Client: The target is a DUF4440 domain-containing protein from Methylotenera: MKNLDPQHEICKARRRYNDAILHRDVDAICRFFAPDYFVMTGRGVQSRGIHEQHRRWSESFSSDPIVCYRRRTTGLSVRKQFACAEERGSWAGKYFLNQRVVLVGGVYSAKWQMHENGEWLIQTEVFTTLKSFAVKA

The starting minibinder is: MTKEEKKEIFKENGVEYSEENKEQKLYFLLANVVMLIDSDDKEELEYELEILKYIYKEVEEKYGDKDLMEFIEYMIKIVEKHLKELE

Backbone model:
């Protein structure tokens, strides 16, 4: 198996994840998650597993015509001895809530793990909101 | 910035320019440009920074919304940090 640069592969996966969100492609989004995926969102919601994530993204896209998030890796530390990596980054998002467009920005951390098929998958994500602004609709 | 340059910026970002609803149009412009946070293209980030500063100045001069100004300042800092990382 060709062993590619983990930093390049993880950054590429993050960009493809961003694109899946932009295209509102729930199946593509969920292909980045490990089976034991866990997320704490910027709004404090906890979600575990791929099935719950598929449902939540599906519901979000069907009820919110503007929802979108973009994430950018700002630091990455690979732990080769454990076949895992720690990612830090910045994010921005927009969504509709209570008749308002909400703009948000903050930071996130993630843990990636290399699985048997050589893919880097996300095991955990924690999004922290640092700034938000609710626009009148 | 000239009036024609402003109109072109709104058009390029998918927002119809209107003096009658300019505040709302500025919000739509802001929402679209913050989605460029993950760009690694120096020219695109410089363009984003220019637009963020334009929106900040308009809000400061005409509306005085401090919460909005703080949000824009936060985004400017993020884009400036990103630009430094690309140097």

Consultant: Every structure here is modelled, and every verdict on binding is a prediction drawn from the modelled interface, not a measurement.

Client: What does K53E+M75F do? The binder's Lys53, in helix 3, has no stable target contact, and Met75, in helix 4, grazes target Ala92.

Consultant: It is predicted to boost binding and becomes the baseline. Phe75 packs against target Ala92 and Gly105, while Glu53 stays out of contact. The ring probably fills space over these small residues, though the two mutations aren't separated.

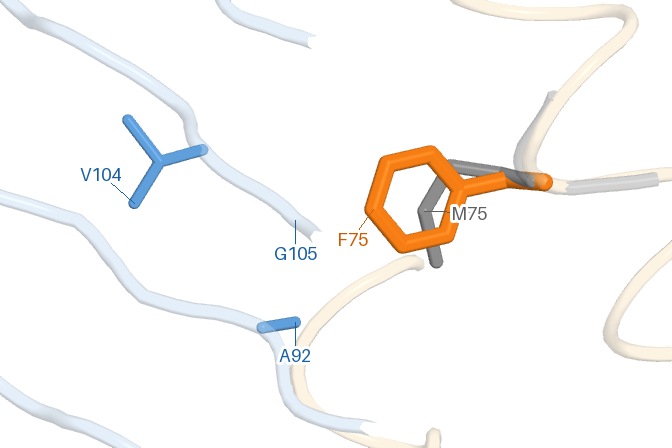
M75F by target Ala92, Val104 and Gly105, with the old side chain gray, the new one orange and target residues blue. Dashes in these pictures mark polar contacts in a single prediction; a bond that most other predictions lack is treated as absent in the text.

Client: And D38S+D67E+F71S+E85D? Loop residue Asp38 hydrogen-bonds to target Asn18 and salt-bridges target Arg70. In helix 4, Asp67 touches target Phe133, Phe71 covers target Leu103 and Lys131 to Phe133, and Glu85 pairs with target Arg72.

Consultant: Expect a far weaker binder. Asp85 keeps its salt bridge, but Ser38 only hydrogen-bonds to target Arg70, Glu67 loosens, and Ser71 reaches only target Phe133. Losing both a charge pair and a large hydrophobic group is the likely cost.

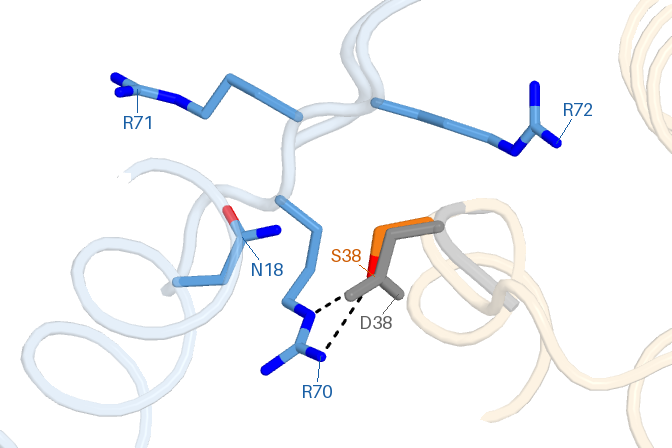
D38S near target Asn18, Arg70 and Arg72.

Client: What about Y74F+I78V, in helix 4? Tyr74 lies against target Gly105, Leu130 and Lys131, and Ile78 brushes target Ser90.

Consultant: The pair is predicted to diminish binding. Both new residues keep the same neighbours, and binder Gln24 loses a hydrogen bond to the target backbone. The local contacts offer no clear explanation.

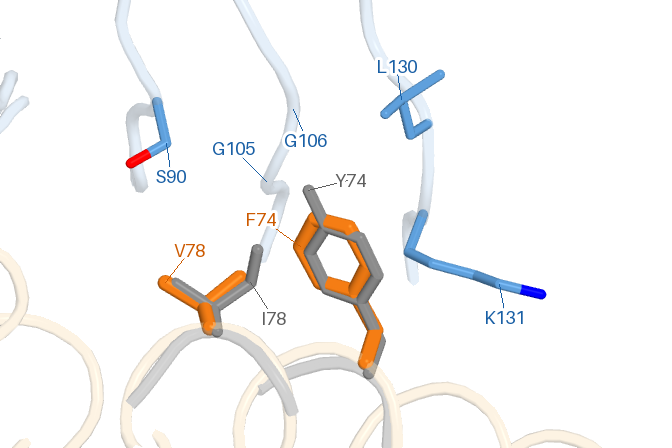
Y74F+I78V by target Ser90, Gly105, Leu130 and Lys131.

Client: How does Y27W+Y74I+L86F fare? Tyr27, in helix 2, hydrogen-bonds to the backbone of target Val101, Leu103 and Phe133. Tyr74 sits on target Gly105, and Leu86, in helix 4, skims target Arg72.

Consultant: Predicted binding falls sharply, and no reliable bound arrangement emerges. Tryptophan may not fit the tyrosine's site, and isoleucine lacks a flat ring, but the cause can't be isolated.

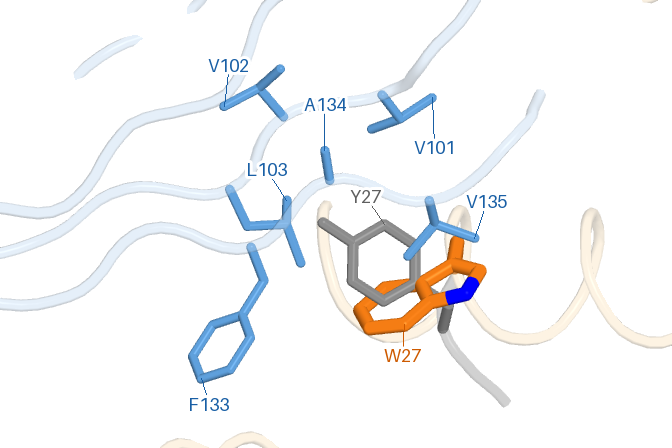
Y27W near target Val101, Leu103, Phe133 and Val135.

Client: Then F28Y+Y74H? Phe28, in helix 2, grazes target Val101, and Tyr74 meets target Gly105, Leu130 and Lys131.

Consultant: This is expected to be a weaker binder. Tyr28 only brushes target Ala137, and His74 loses target Gly105. A smaller, more polar ring may cover that surface less well.

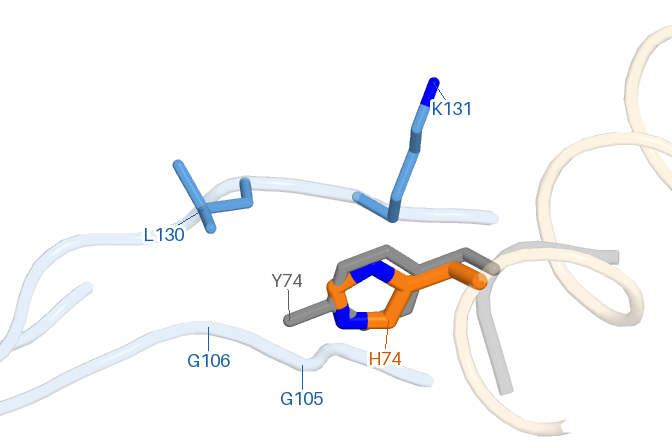
Y74H by target Gly105, Leu130 and Lys131.

Client: What of Q24H+D67R+Y74E+L86Y? Gln24, in helix 2, hydrogen-bonds to the backbone of target Lys136 and Ala137. Asp67 touches target Phe133, Tyr74 rests on target Gly105 and Leu130, and Leu86 skims target Arg72.

Consultant: It is predicted to diminish binding greatly, with the binder's placement left uncertain. Putting a charge on the nonpolar patch under position 74 is one plausible cause.

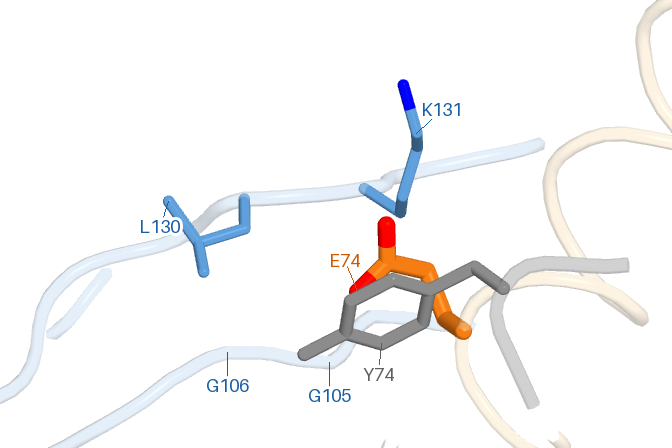
Y74E, placed on the baseline's pose, by target Gly105, Leu130 and Lys131.

Client: And I78E+E85V? Ile78 lightly contacts target Ser90, and Glu85 salt-bridges target Arg72.

Consultant: Predicted binding is about unchanged, so the baseline stays. Val85 loses contact, but Glu78 takes over the bridge to target Arg72 and hydrogen-bonds to target Ser90. The arginine seems to accept an acid from either position.

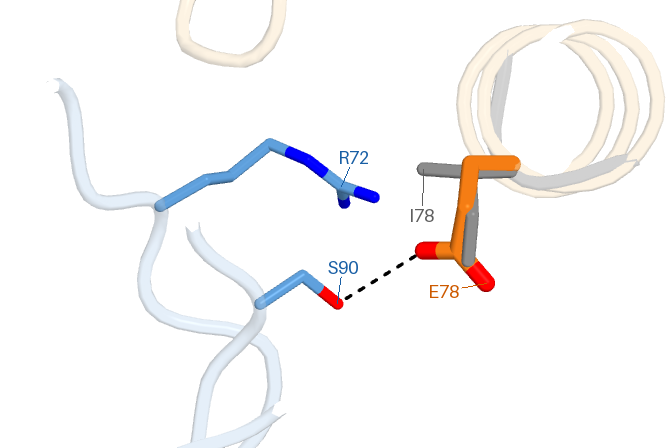
I78E beside target Arg72 and Ser90.

Client: What happens with I37V+E70R+E85Q? Loop residue Ile37 nestles against target Arg70, Ser90, Trp91 and Ala92. Glu70, in helix 4, grazes target Lys131, and Glu85 pairs with target Arg72.

Consultant: A much weaker binder is expected. Val37 only skims target Arg70 and Arg72, and the binder's Arg70 and Gln85 hold no lasting contact. Valine is probably too short, and removing acids likely suits this basic surface poorly.

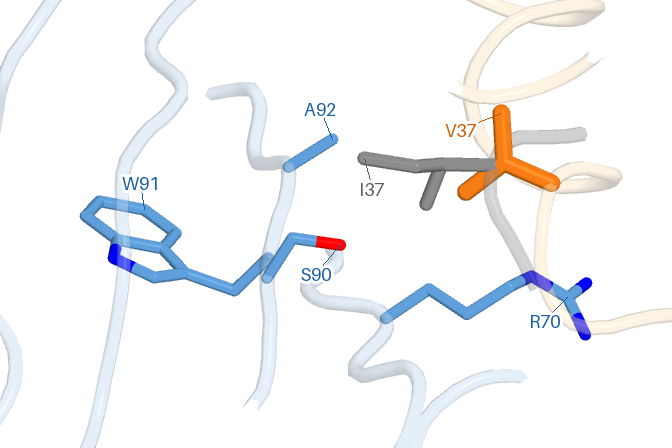
I37V by target Arg70, Ser90, Trp91 and Ala92.

Client: How about N32M+I37V+D65L? Asn32, in helix 2, brushes target Lys94, Ile37 lies on target Arg70 and Ser90 to Ala92, and loop residue Asp65 grazes target Phe133.

Consultant: Modelled binding drops steeply, with no dependable complex. Both variants carrying I37V fare badly, which casts suspicion on it without isolating it.

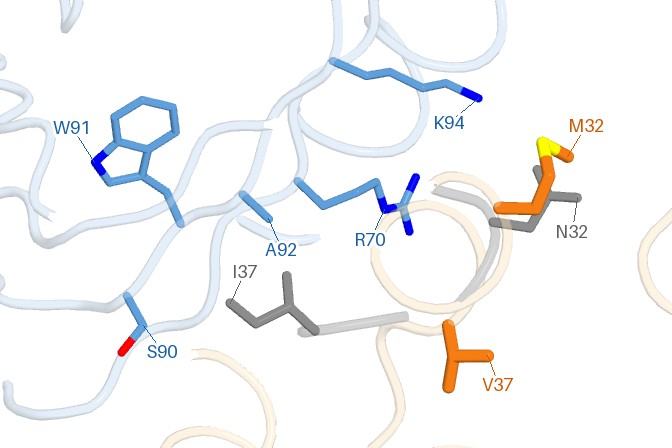
I37V+N32M, placed on the baseline's pose, near target Arg70, Trp91, Ala92 and Lys94.

Client: And A31G+M35E+D67L+L68R? In helix 2, Ala31 touches target Leu103, and Met35 spans target Cys68 to Arg70 and Ala92 to Lys94. Asp67 and Leu68, in helix 4, meet target Phe133.

Consultant: These are predicted to diminish binding severely, and the binder finds no settled position. Charges replace hydrophobic contacts at 35 and 68, and glycine may loosen the helix. Any of these could contribute.

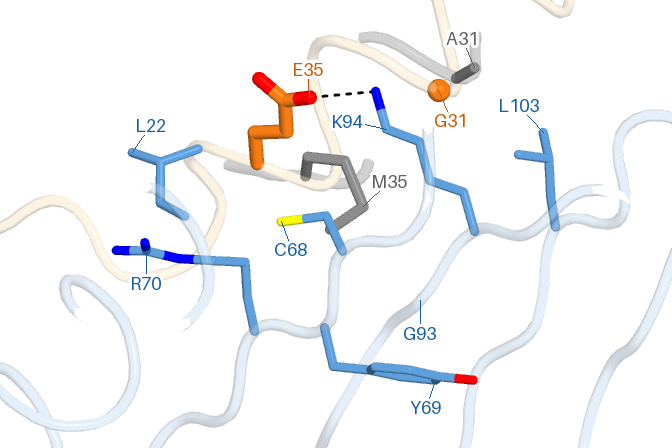
M35E+A31G near target Cys68, Arg70, Lys94 and Leu103.

Client: What about Y27E+Y74F+H82N? Tyr27 bonds to the backbone of target Val101, Leu103 and Phe133, Tyr74 covers target Gly105, and His82, in helix 4, leans on target Arg72.

Consultant: It is expected to bind about as well as the baseline, which stays. Glu27 salt-bridges target Lys136, Phe74 keeps the tyrosine's contacts, and Asn82 hydrogen-bonds to target Arg72. The new polar bonds may offset those lost.

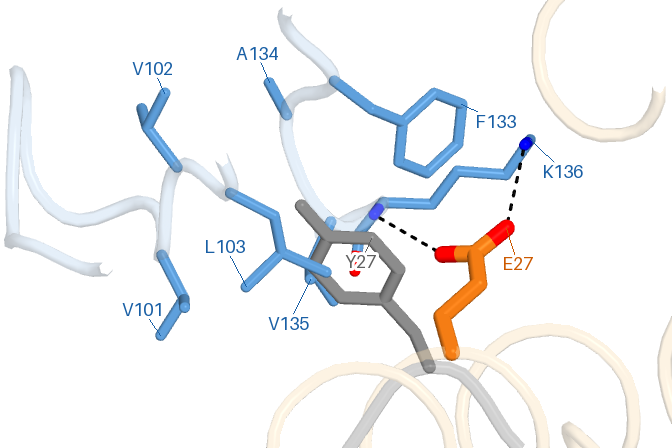
Y27E near target Leu103, Phe133, Val135 and Lys136.

Client: And Q24K+Y27E+L68A? Gln24 bonds to the backbone of target Lys136 and Ala137, Tyr27 reaches target Val101, Leu103 and Phe133 to Val135, and Leu68 touches target Phe133.

Consultant: The prediction is a weaker binder. Lys24 loses contact, Glu27 meets only target Val135, and Ala68 still touches target Phe133. With no salt bridge from Glu27 here, the lost hydrogen bonds seem to go uncompensated.

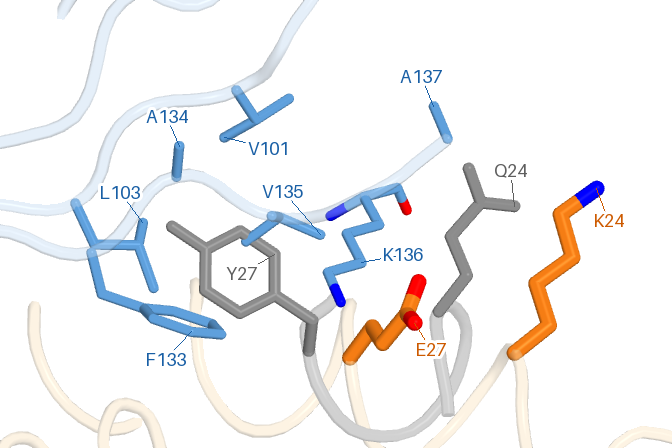
Y27E+Q24K near target Phe133, Val135, Lys136 and Ala137.

Client: How does L30M+A31L+E70H+F75L do? Leu30 and Ala31, in helix 2, both contact target Leu103. Glu70 grazes target Lys131, and Phe75 covers target Ala92 and Gly105.

Consultant: Binding is predicted to diminish sharply, with no trustworthy placement. Leucine may crowd the space at 31 while underfilling it at 75.

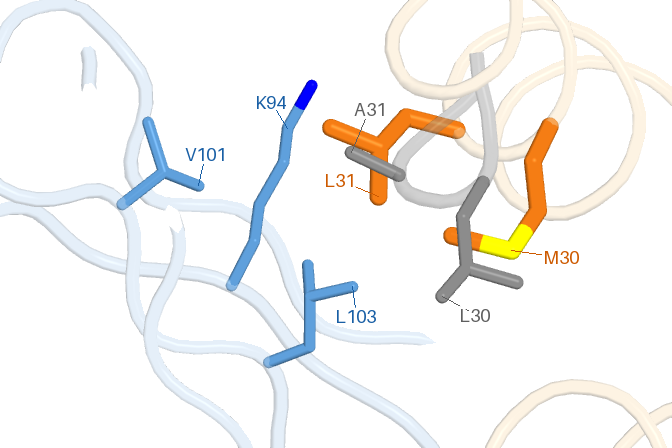
A31L+L30M near target Lys94, Val101 and Leu103.

Client: Then S39W+D40V+L68I+F71V? In the loop, Ser39 brushes target Arg72 and Asp40 salt-bridges it. Leu68 touches target Phe133, and Phe71 covers target Leu103 and Lys131 to Phe133.

Consultant: This is expected to be a far weaker binder, and its bound arrangement is unresolved. As with D38S and F71S, the joint loss of a loop acid and the ring at 71 is a likely reason.

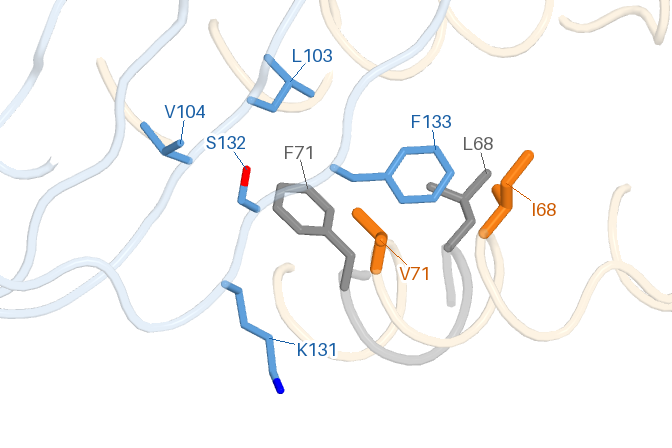
F71V+L68I, placed on the baseline's pose, near target Leu103, Lys131 and Phe133.

Client: What about K22L+V34I+Y74F+H82N? In helix 2, Lys22 has no stable target contact and Val34 grazes target Ala92. Tyr74 meets target Gly105, Leu130 and Lys131, and His82 leans on target Arg72.

Consultant: The set is predicted to boost binding and becomes the baseline. Ile34 packs against target Ala92, Phe74 keeps its neighbours, Asn82 hydrogen-bonds to target Arg72, and Leu22 makes no contact. Binder Asp65 also pairs with target Lys136. Y74F+H82N appeared in a neutral variant, so Ile34's extra bulk may matter, though it isn't isolated.

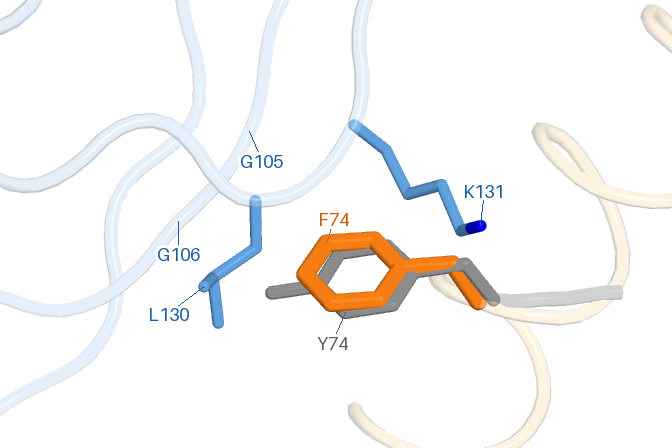
Y74F by target Gly105, Leu130 and Lys131.

Client: And E8K+V15I+F28K? Glu8 is in helix 1, Val15 in a loop and Phe28 in helix 2, and none now holds a steady target contact.

Consultant: A stronger binder is expected, and this becomes the baseline. The new residues also make no lasting contact, but binder Ile34 gains target Leu103 and binder Gln24 bonds to the backbone of target Lys136. The effect appears indirect, and its cause is unclear.

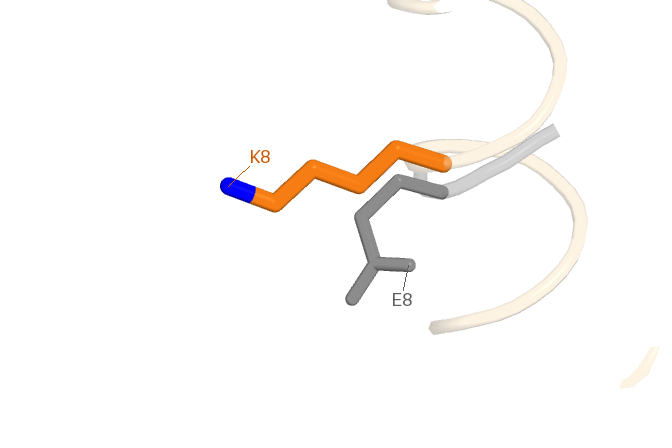
E8K, with no target residue near enough to draw.

Client: What does A31P+I34L do? Ala31 touches target Leu103, and Ile34 meets target Ala92 and Leu103.

Consultant: It is predicted to diminish binding greatly. Both still touch target Leu103, but Leu34 loses target Ala92, and the binder's Gln24 and Asp65 release target Lys136. Proline probably distorts helix 2, and leucine's different branching may fit less well.

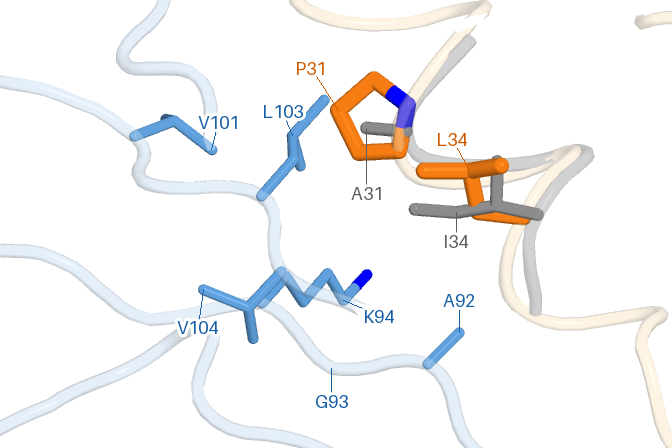
I34L+A31P near target Ala92, Lys94 and Leu103.

Client: How about D38Y+D65L+L68Y+E70R? Asp38 engages target Asn18, Arg70 and Arg72, and Leu68 touches target Phe133. Asp65 and Glu70 salt-bridge target Lys136 and Lys131, respectively.

Consultant: Expect a much weaker binder. Tyr38 merely rests on target Arg70 and Tyr68 keeps target Phe133, while the binder's Leu65 and Arg70 lose contact and Ile37 loosens. Stripping acids from a positively charged surface probably explains much of it.

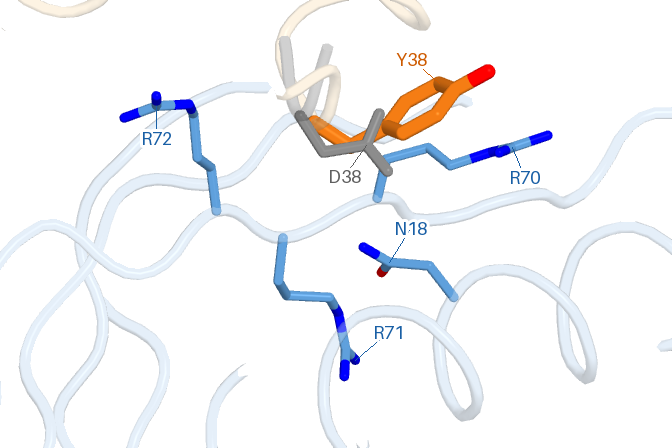
D38Y near target Asn18, Arg70 and Arg72.

Client: And D65N+F71Q? Asp65 pairs with target Lys136, and Phe71 covers target Leu103, Val104 and Lys131 to Phe133.

Consultant: Predicted binding falls steeply. Asn65 loses the salt bridge and only grazes target Phe133. Gln71 hydrogen-bonds to the backbone of target Leu103 but packs against just target Lys131 and Phe133. A polar bond seems a poor exchange for the ring's broad coverage.

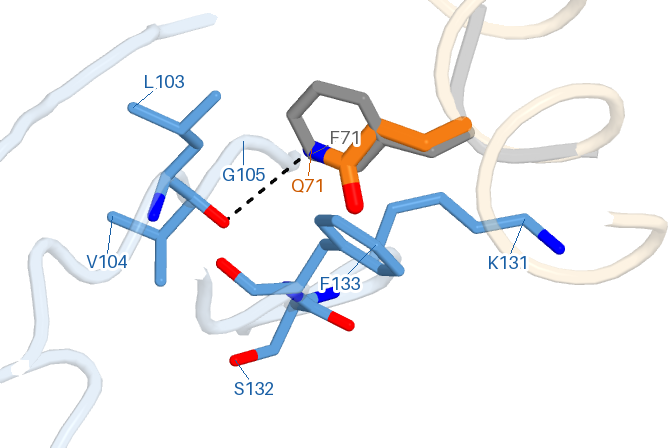
F71Q near target Leu103, Val104, Lys131 and Phe133.

Client: Which design comes out best?

Consultant: The one carrying K53E+M75F, K22L+V34I+Y74F+H82N and E8K+V15I+F28K. It is expected to be a far stronger binder than the start, with a confidently modelled interface. Its sequence is: MTKEEKKKIFKENGIEYSEENLEQKLYKLLANVIMLIDSDDKEELEYELEILEYIYKEVEEKYGDKDLMEFIEFFIKIVEKNLKELE

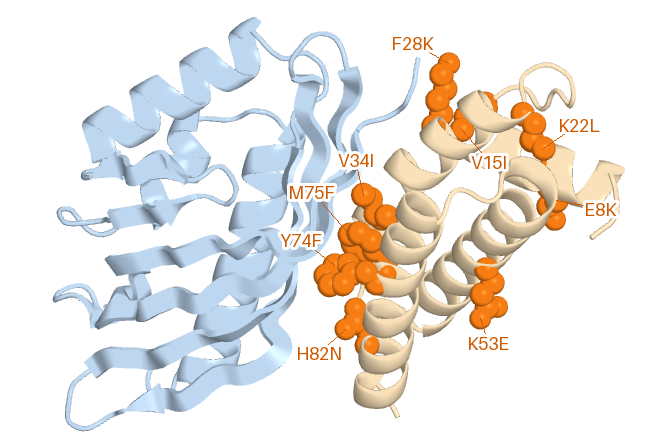
The final complex, with the target pale blue, the binder pale orange and side chains changed from the start as orange spheres.

Client: So what does this target want from a binder?

Consultant: The predictions favor hydrophobic coverage of its strands. From the binder, that means Leu30 and a small Ala31 on target Leu103, with Ile34, Met35 and Ile37 around target Ala92. Aromatic rings at binder positions 71, 74 and 75 cover the surface around target Gly105 and Leu130 to Phe133, helped by binder Leu68.

They also favor acids facing the target's basic residues: Asp38 for target Arg70, Asp40 for target Arg15 and Arg72, Glu85 or perhaps Glu78 for target Arg72, Glu70 for target Lys131, and Asp65 for target Lys136. Binder Asn82 adds a hydrogen bond to target Arg72, and binder Gln24 and Tyr27 hold the target's C-terminal end.

The predictions argue against shortening Ile37, replacing the rings with small or polar residues, charging the hydrophobic contacts, removing acids without a substitute, and putting glycine, proline or bulk at 31. Because every variant combines mutations, these patterns are firmer than any verdict on a single residue.